# Minibinder design against ADP-ribosylation/crystallin J1 (Bacteroidota)

Target: MKTVQLYRPVGIREYELILESDSTCFPPRLSWQPIFYPVLNQPYAEQIACEWNTLDEFSGYCGIVTQFALSESHYNTYVVQEVGGSIHNELWVPAEELTLFNEHIVGKIEVVKVFLGEKFIMPDSELLTPTLLKFR

Starting design, the first current lead: SYYYLLDMAQRELSFIEEHFGGDPNLPEVIRELIEQIQETIKQMETADKEEMYELFWDYGRLYNRLANADAQ

The two are predicted to dock like this:
Amino acid sequence: MKTVQLYRPVGIREYELILESDSTCFPPRLSWQPIFYPVLNQPYAEQIACEWNTLDEFSGYCGIVTQFALSESHYNTYVVQEVGGSIHNELWVPAEELTLFNEHIVGKIEVVKVFLGEKFIMPDSELLTPTLLKFR
Amino acid sequence: SYYYLLDMAQRELSFIEEHFGGDPNLPEVIRELIEQIQETIKQMETADKEEMYELFWDYGRLYNRLANADAQ
Repeated sequence: MKTVQLYRPVGIREYELILESDSTCFPPRLSWQPIFYPVLNQPYAEQIACEWNTLDEFSGYCGIVTQFALSESHYNTYVVQEVGGSIHNELWVPAEELTLFNEHIVGKIEVVKVFLGEKFIMPDSELLTPTLLKFR
Repeated sequence: SYYYLLDMAQRELSFIEEHFGGDPNLPEVIRELIEQIQETIKQMETADKEEMYELFWDYGRLYNRLANADAQ
């Protein structure tokens, strides 16, 4: 099966929910989150995680770059959106399509990089702490 | 070319407004974020190229906060 590598920068709460799914699913979007944004380029995901999530209290002042494989057949149903420079490529996945999107993820959602902000406090969590320490 | 950024931002805001219309329980922090996004888009309407790039970055930052807001 052919796959495409995609990335998504997440905060600590979304990552916790990913782990609770045994790293198989991104969590459902909330009503104010109509679009799910996976990105095509690791440097773009790192830019978001490092520059935005580390300053964001909702993210827990922590930016976590996830990496996952999507079936090429499903990837091809989306139009790549170029939103700035050459590395700024993303998909616009309607929130109502996320369940189907998750079914086309091949393997597990993996962490490849973690950025810790100045206000970050390491949680007392057996679930989260190993990954946050390993990939920082 | 850079005007497509305004078009995209306006479409996303329109989609958000369509889904939030008539929700009496929208958290205050979410309402404030949406207002900031609306103001940023309003400024984009008269931006030159340099300003548009900076405003779109700010728009992205605000939307990333909205995307991570799991308010209760």

Structures and outcomes alike were computed, not measured, so every statement about binding here is a prediction drawn from modelled structures.

## M8V

The model suggested that M8V left affinity for the target about where it was, so the current lead stayed. Met8, on the binder's first helix, rested against the target's Val83 and Trp92. Val8 kept only a light touch on Trp92, probably because valine is shorter. The binder's Tyr4 also lost a hydrogen bond to the backbone of the target's Gly84. The prediction did not move with these losses, so neither contact looked critical in this setting.

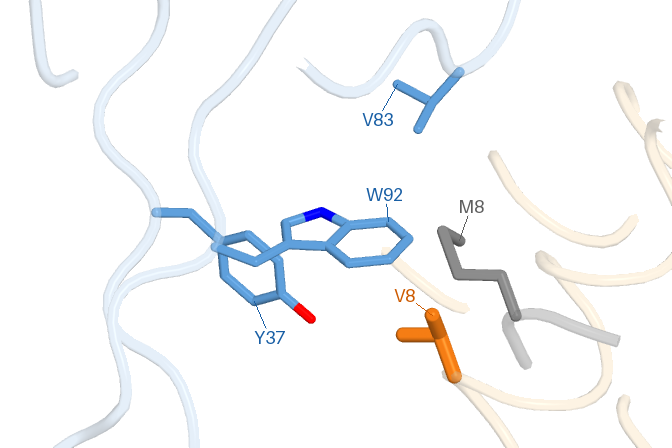
Close-up of M8V, with the old side chain in gray, the new one in orange and the target's Tyr37, Val83 and Trp92 in blue. Dashes in these pictures mark polar contacts in a single prediction; the text counts only contacts that most of the models share.

## W57F

The predicted effect of W57F on target engagement was a large reduction relative to the current lead, which was kept. Trp57 sat on the binder's third helix, against the target's Gln47 and Trp52. The variant's pose could not be predicted with confidence, so its contacts could not be compared. Phenylalanine is still aromatic but smaller than tryptophan, which suggests that a ring alone was not enough here and that size mattered.

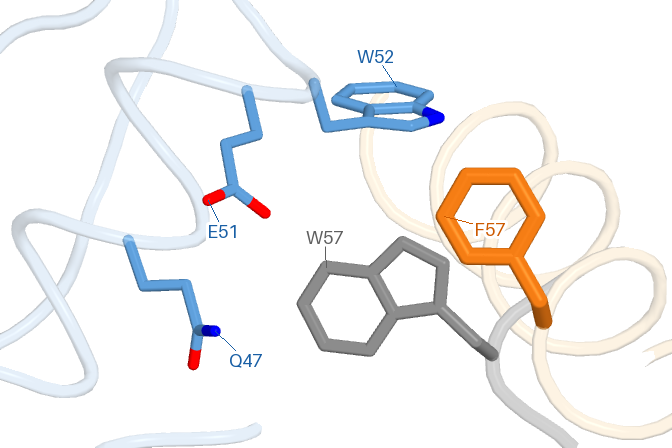
Close-up of W57F with the target's Gln47, Glu51 and Trp52.

## Y4K + N64M

Y4K + N64M appeared to impair predicted binding to the target severely, and the current lead was retained. Tyr4, on helix 1, had hydrogen-bonded to the backbone of the target's Glu82 and Gly84. Asn64, on helix 3, had lain against the target's Trp52 and hydrogen-bonded to its Asn53. No reliable pose came back for the double variant. Methionine cannot replace asparagine's side-chain hydrogen bond, which may have contributed, but this design could not separate the two mutations.

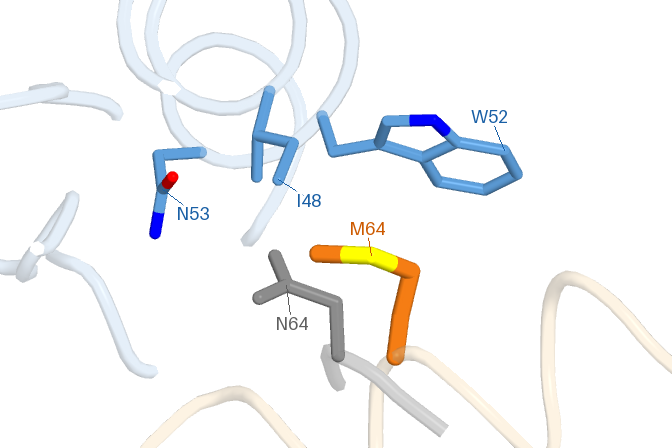
Close-up of N64M with the target's Ile48, Trp52 and Asn53.

## L5S + R65V

With L5S + R65V in place, affinity for the target was expected to decrease, and the lead did not change. Leu5, on helix 1, had covered the target's Val83; Ser5 made no steady contact. Arg65, on helix 3, had formed salt bridges with the target's Asp56 and Glu57 and lain against Phe58. Val65 turned to the target's Trp32 instead.

The binder also shifted. Its Ala67 and Asn68 gained contacts, while Tyr4, Met8 and Phe20 each lost one. Uncharged valine cannot form a salt bridge, a likely part of the cost, though the share owed to each mutation stayed unknown.

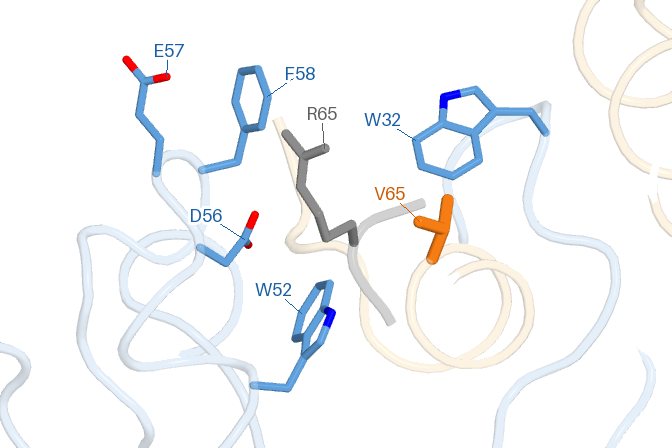
Close-up of R65V with the target's Trp32, Trp52, Asp56, Glu57 and Phe58.

## I16R + I30L

The model suggested that I16R + I30L left affinity for the target far lower than before, so the current lead stood. Ile16, on helix 1, had rested on the target's Pro34, and Ile30, on helix 2, on its Trp32. The variant gave no trustworthy pose. I16R put a positive charge where a greasy side chain had met proline, while I30L exchanged two similar hydrophobic residues. The first is the more drastic change chemically, but neither mutation was tested alone.

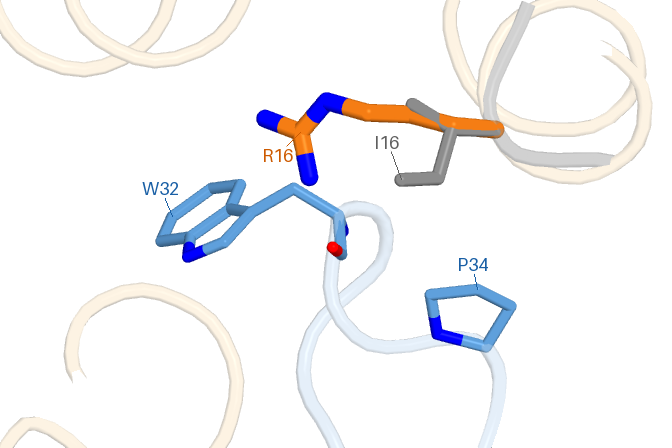
Close-up of I16R, the variant laid onto the earlier design's pose, with the target's Trp32 and Pro34.

## D23N + G60A

The predicted effect of D23N + G60A on target engagement was a large reduction relative to the current lead, which remained in place. Asp23, in a loop of the binder, had only grazed the target's Ser31, and Gly60, on helix 3, had only grazed its Trp52. Once again the pose was too uncertain to read. D23N removed a negative charge and G60A added a single methyl group. The original contacts were so slight that they do not explain a loss of this size.

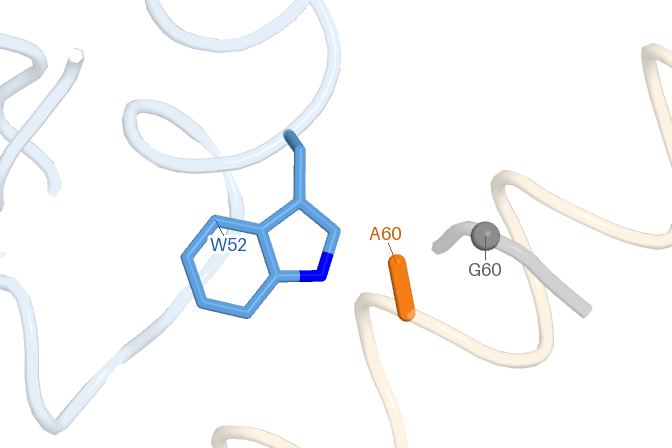
Close-up of G60A with the target's Trp52.

## E12S + L66G

E12S + L66G appeared to impair predicted binding to the target severely, leaving the lead unchanged. Glu12, on helix 1, had lain against the target's Ile35 and Tyr37 and hydrogen-bonded to Tyr37. Leu66, on helix 3, had covered the target's Trp32, while its backbone hydrogen-bonded to Gln33. The variant's pose was not dependable. Both mutations cut away side-chain bulk, and glycine leaves none at all, so lost packing is a plausible cause. The pair does not show which loss counted more.

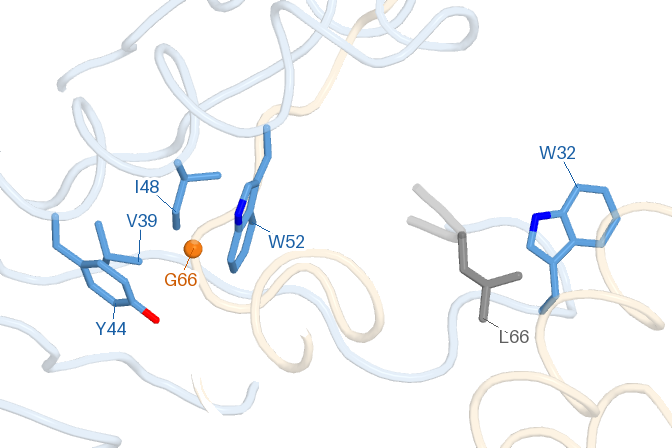
Close-up of L66G, the variant laid onto the earlier design's pose, with the target's Trp32, Val39, Tyr44, Ile48 and Trp52.

## W57L

With W57L, affinity for the target was predicted to fall sharply, and the current lead was kept. This design returned to Trp57 and its contacts with the target's Gln47 and Trp52. Leucine is hydrophobic but has no aromatic ring and is much smaller. As with W57F, no confident placement was obtained. Greasiness alone, it seems, did not stand in for tryptophan's broad surface.

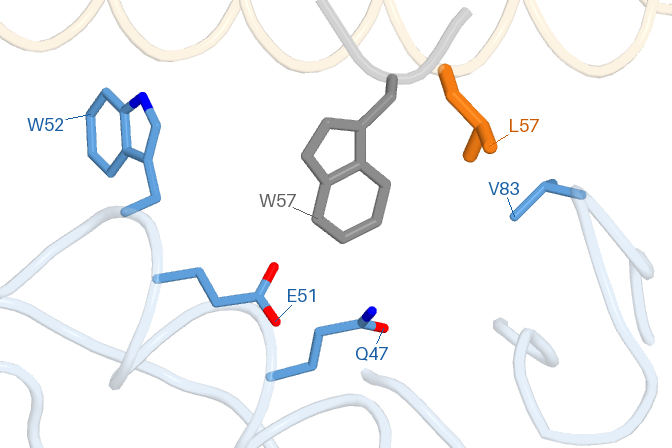
Close-up of W57L with the target's Gln47, Glu51, Trp52 and Val83.

## N64H

The model suggested that N64H left affinity for the target lower than before, so the lead was not replaced. His64 kept its neighbours: it still lay against the target's Trp52, still hydrogen-bonded to Asn53, and added packing on Asn53. The losses were elsewhere on the binder. Phe20 left the target's Ser31, Pro27 left Trp32, and Arg65 gave up its salt bridge with Glu57. Histidine is bulkier than asparagine, and fitting it in may have disturbed these surrounding contacts.

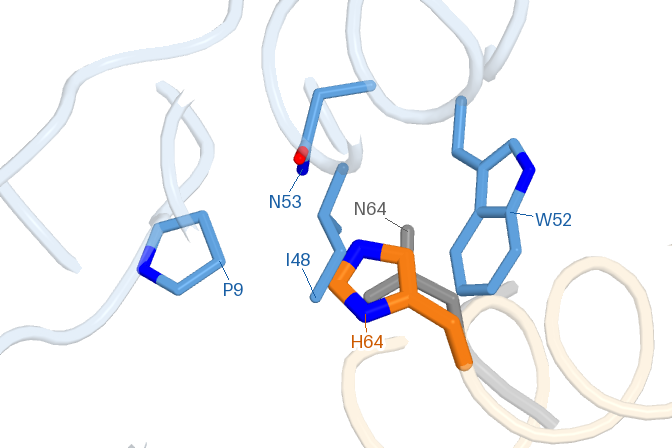
Close-up of N64H with the target's Pro9, Ile48, Trp52 and Asn53.

## Y63F

The predicted effect of Y63F on target engagement was a reduction relative to the current lead, which stayed. Tyr63, on helix 3, rested against the target's Tyr37, and Phe63 did the same. The mutation removed only a hydroxyl group, which had made no modelled hydrogen bond to the target. Elsewhere, the binder's Tyr4 lost its hydrogen bond to the backbone of Gly84, and Met8 lost Val83. M8V had shed the same two contacts without a predicted penalty, so the contacts do not really explain this result.

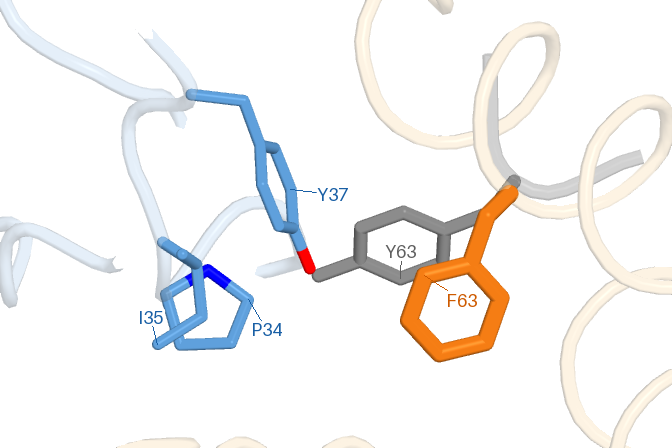
Close-up of Y63F with the target's Pro34, Ile35 and Tyr37.

## L66Q

L66Q appeared to impair predicted binding to the target, and the current lead held. Leu66 had covered the target's Trp32, with its backbone hydrogen-bonded to Gln33. Gln66 lost both and settled against Ile48 as the whole pose shifted. The binder's Arg11 gained a hydrogen bond to the backbone of the target's Glu82, and Val29 reached Trp32, but Met8 lost Trp92 and Phe20 lost Ser31. Glutamine's polar side chain was probably a poorer partner than leucine for the tryptophan surface.

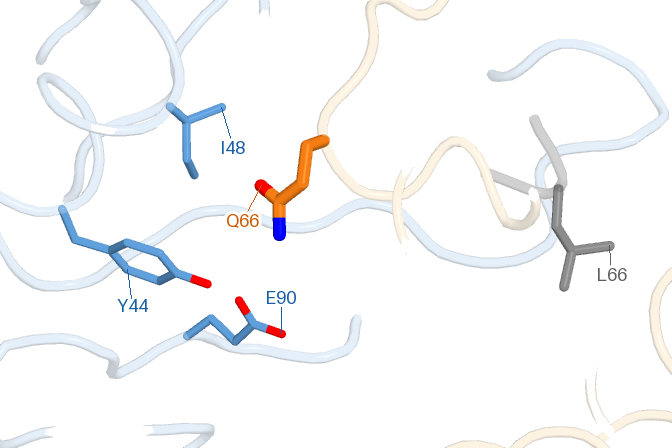
Close-up of L66Q, the old binder laid onto the new pose, with the target's Tyr44, Ile48 and Glu90.

## G60Q

With G60Q, affinity for the target was predicted to increase by a large margin, and this design became the current lead. Gly60 had no side chain to offer and only brushed the target's Trp52, whereas Gln60 lay firmly against it. The longer side chain probably gave the tryptophan more surface to meet.

The pose shifted too. On the binder, Tyr4 gained Trp92, Met8 gained Ile35 and Glu12 gained Pro34, while Tyr4 lost its bond to the Gly84 backbone, Met8 lost Val83 and Ile16 lost Pro34. The gain may therefore not belong to the new contact alone.

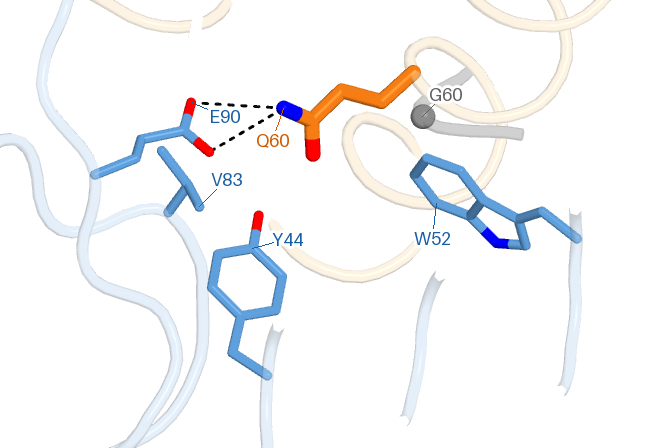
Close-up of G60Q with the target's Tyr44, Trp52, Val83 and Glu90.

## Y4K

The model suggested that Y4K, made on the G60Q lead, left affinity for the target far lower than before, so that lead was kept. Tyr4 had hydrogen-bonded to the backbone of the target's Glu82 and rested against Trp92. Lys4 still met Trp92 and hydrogen-bonded to Gln81 instead. One polar contact had been traded for another, and the contacts do not account for so large a drop.

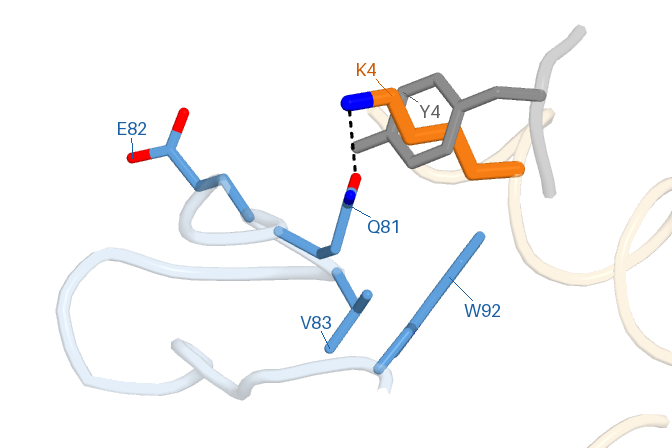
Close-up of Y4K with the target's Gln81, Glu82, Val83 and Trp92.

## Y4K + F15H

The predicted effect of Y4K + F15H on target engagement was an improvement relative to the current lead, and this design took its place. Lys4 made the same contacts as in the Y4K design, with Gln81 and Trp92. Phe15, on helix 1, had lain against the target's Trp32 and Pro34, and His15 kept both.

Y4K alone had been predicted to be far worse than the same lead, so adding F15H made the difference between the two designs. Histidine remains aromatic while being more polar, which may suit this spot, but the contacts do not show why it helped. F15H was not tested without Y4K.

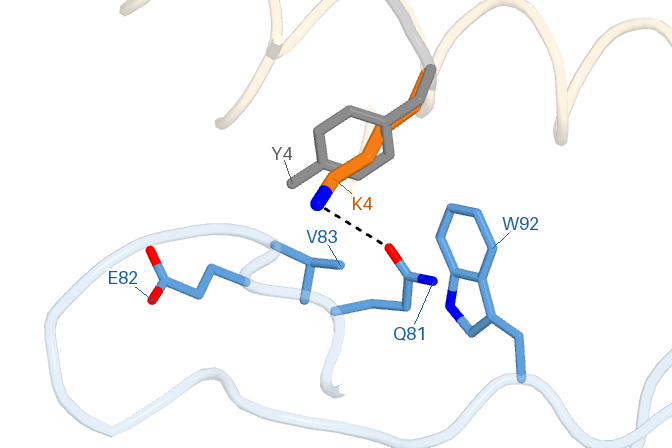
Close-up of Y4K, from the design that also carried F15H, with the target's Gln81, Glu82, Val83 and Trp92.

## K4R

K4R appeared to have almost no effect on predicted binding to the target, and the current lead was unchanged. Arg4 kept the hydrogen bond to the target's Gln81 but lost the packing against Trp92. Lysine and arginine are both long and positively charged, which probably explains why one could stand in for the other.

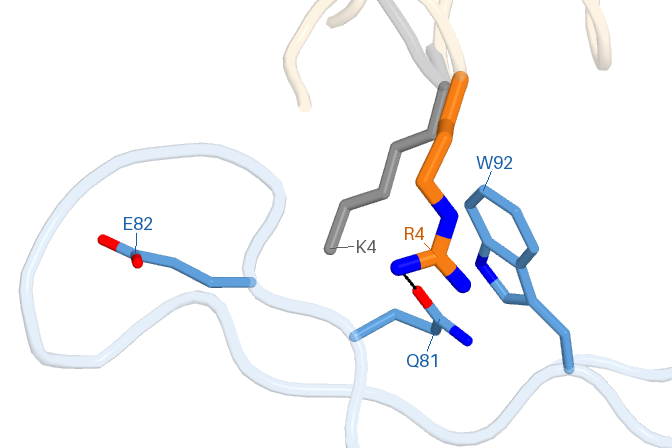
Close-up of K4R with the target's Gln81, Glu82 and Trp92.

## W57N

With W57N, affinity for the target was predicted to drop steeply, and the lead stayed. In this lead, Trp57 lay against four target residues: Tyr44, Gln47, Ile48 and Trp52. Asn57 held none of them steadily. The binder's Gln60 gained a hydrogen bond to the target's Glu90, while Arg65 lost its packing on Asp56. Asparagine is small and polar, so it probably could not fill the space the large aromatic ring had occupied.

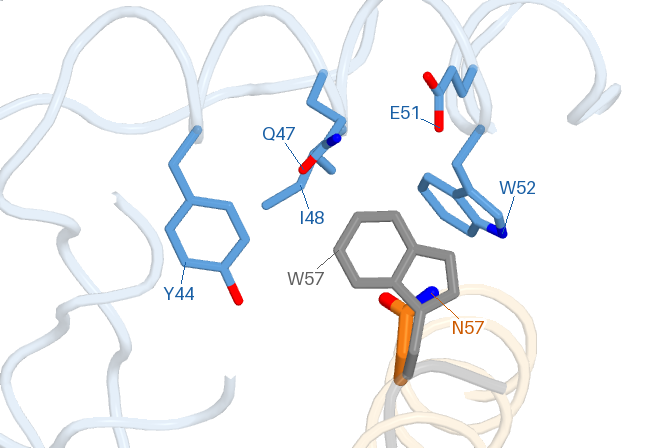
Close-up of W57N with the target's Tyr44, Gln47, Ile48, Glu51 and Trp52.

## K4E + Y63Q

The model suggested that K4E + Y63Q left affinity for the target roughly where it was, so the current lead was not replaced. Glu4 still rested against the target's Trp92 but lost the hydrogen bond to Gln81. Tyr63 had lain against Trp32 and Gln33; Gln63 kept Trp32 and hydrogen-bonded to Gln33. Gln72, near the binder's end, lost its hydrogen bond to the backbone of Phe58. The new bond at position 63 may have offset the one lost at position 4, but the mutations were not separated.

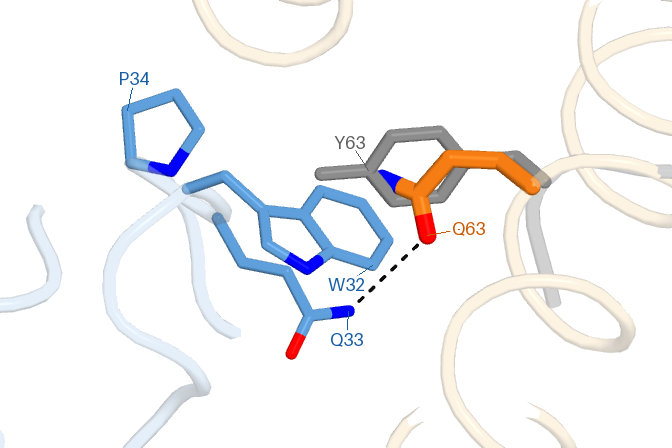
Close-up of Y63Q with the target's Trp32, Gln33 and Pro34.

## The best design

The overall best was the Y4K + F15H design, which also carried G60Q. It was predicted to bind far better than the starting design.

Best design: SYYKLLDMAQRELSHIEEHFGGDPNLPEVIRELIEQIQETIKQMETADKEEMYELFWDYQRLYNRLANADAQ

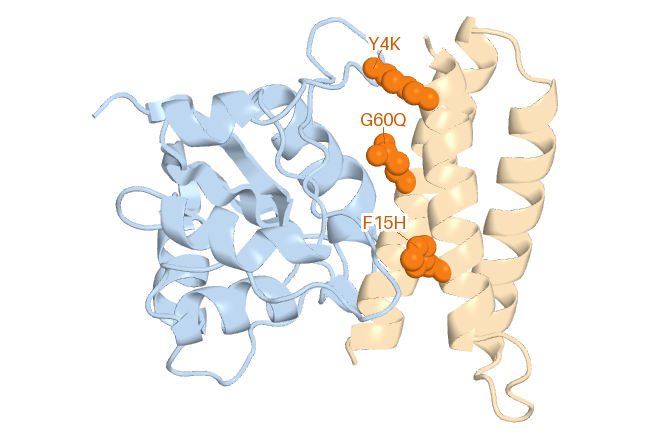
The whole final complex, with the target in pale blue, the binder in pale orange and the side chains that differ from the start as orange spheres.

## What this target wants from a binder

The predictions favor a binder whose third helix presents a large aromatic side chain to the target's Tyr44, Gln47, Ile48 and Trp52. Tryptophan at position 57 was the clearest requirement: phenylalanine, leucine and asparagine were each predicted to be far worse. One turn away, position 60 favored glutamine, which lies along Trp52. Alanine there was tried only alongside D23N, so its own effect is unknown.

Position 66 favored a hydrophobic side chain against the target's Trp32. Glutamine was predicted to be worse, and glycine failed in a pair. At position 64, asparagine was preferred to the bulkier histidine. Arginine at 65 suits the acidic pair Asp56 and Glu57, though its replacement was tested only together with L5S.

On the first helix, position 4 depended on its surroundings. Lysine was predicted to be harmful alone but part of an improvement with histidine at 15, after which arginine served equally well. Position 8 accepted valine in the starting design. Position 63 is less settled: losing the tyrosine hydroxyl was predicted to hurt, yet glutamine was tolerated alongside K4E in a later lead.

The predictions advise against shrinking Trp57 or putting a polar side chain at 66. They also urge caution about placing a charge at 16, where arginine was tried only in a failed pair. Finally, similar contacts did not guarantee similar outcomes, so mutations near this interface are best judged both singly and in combination.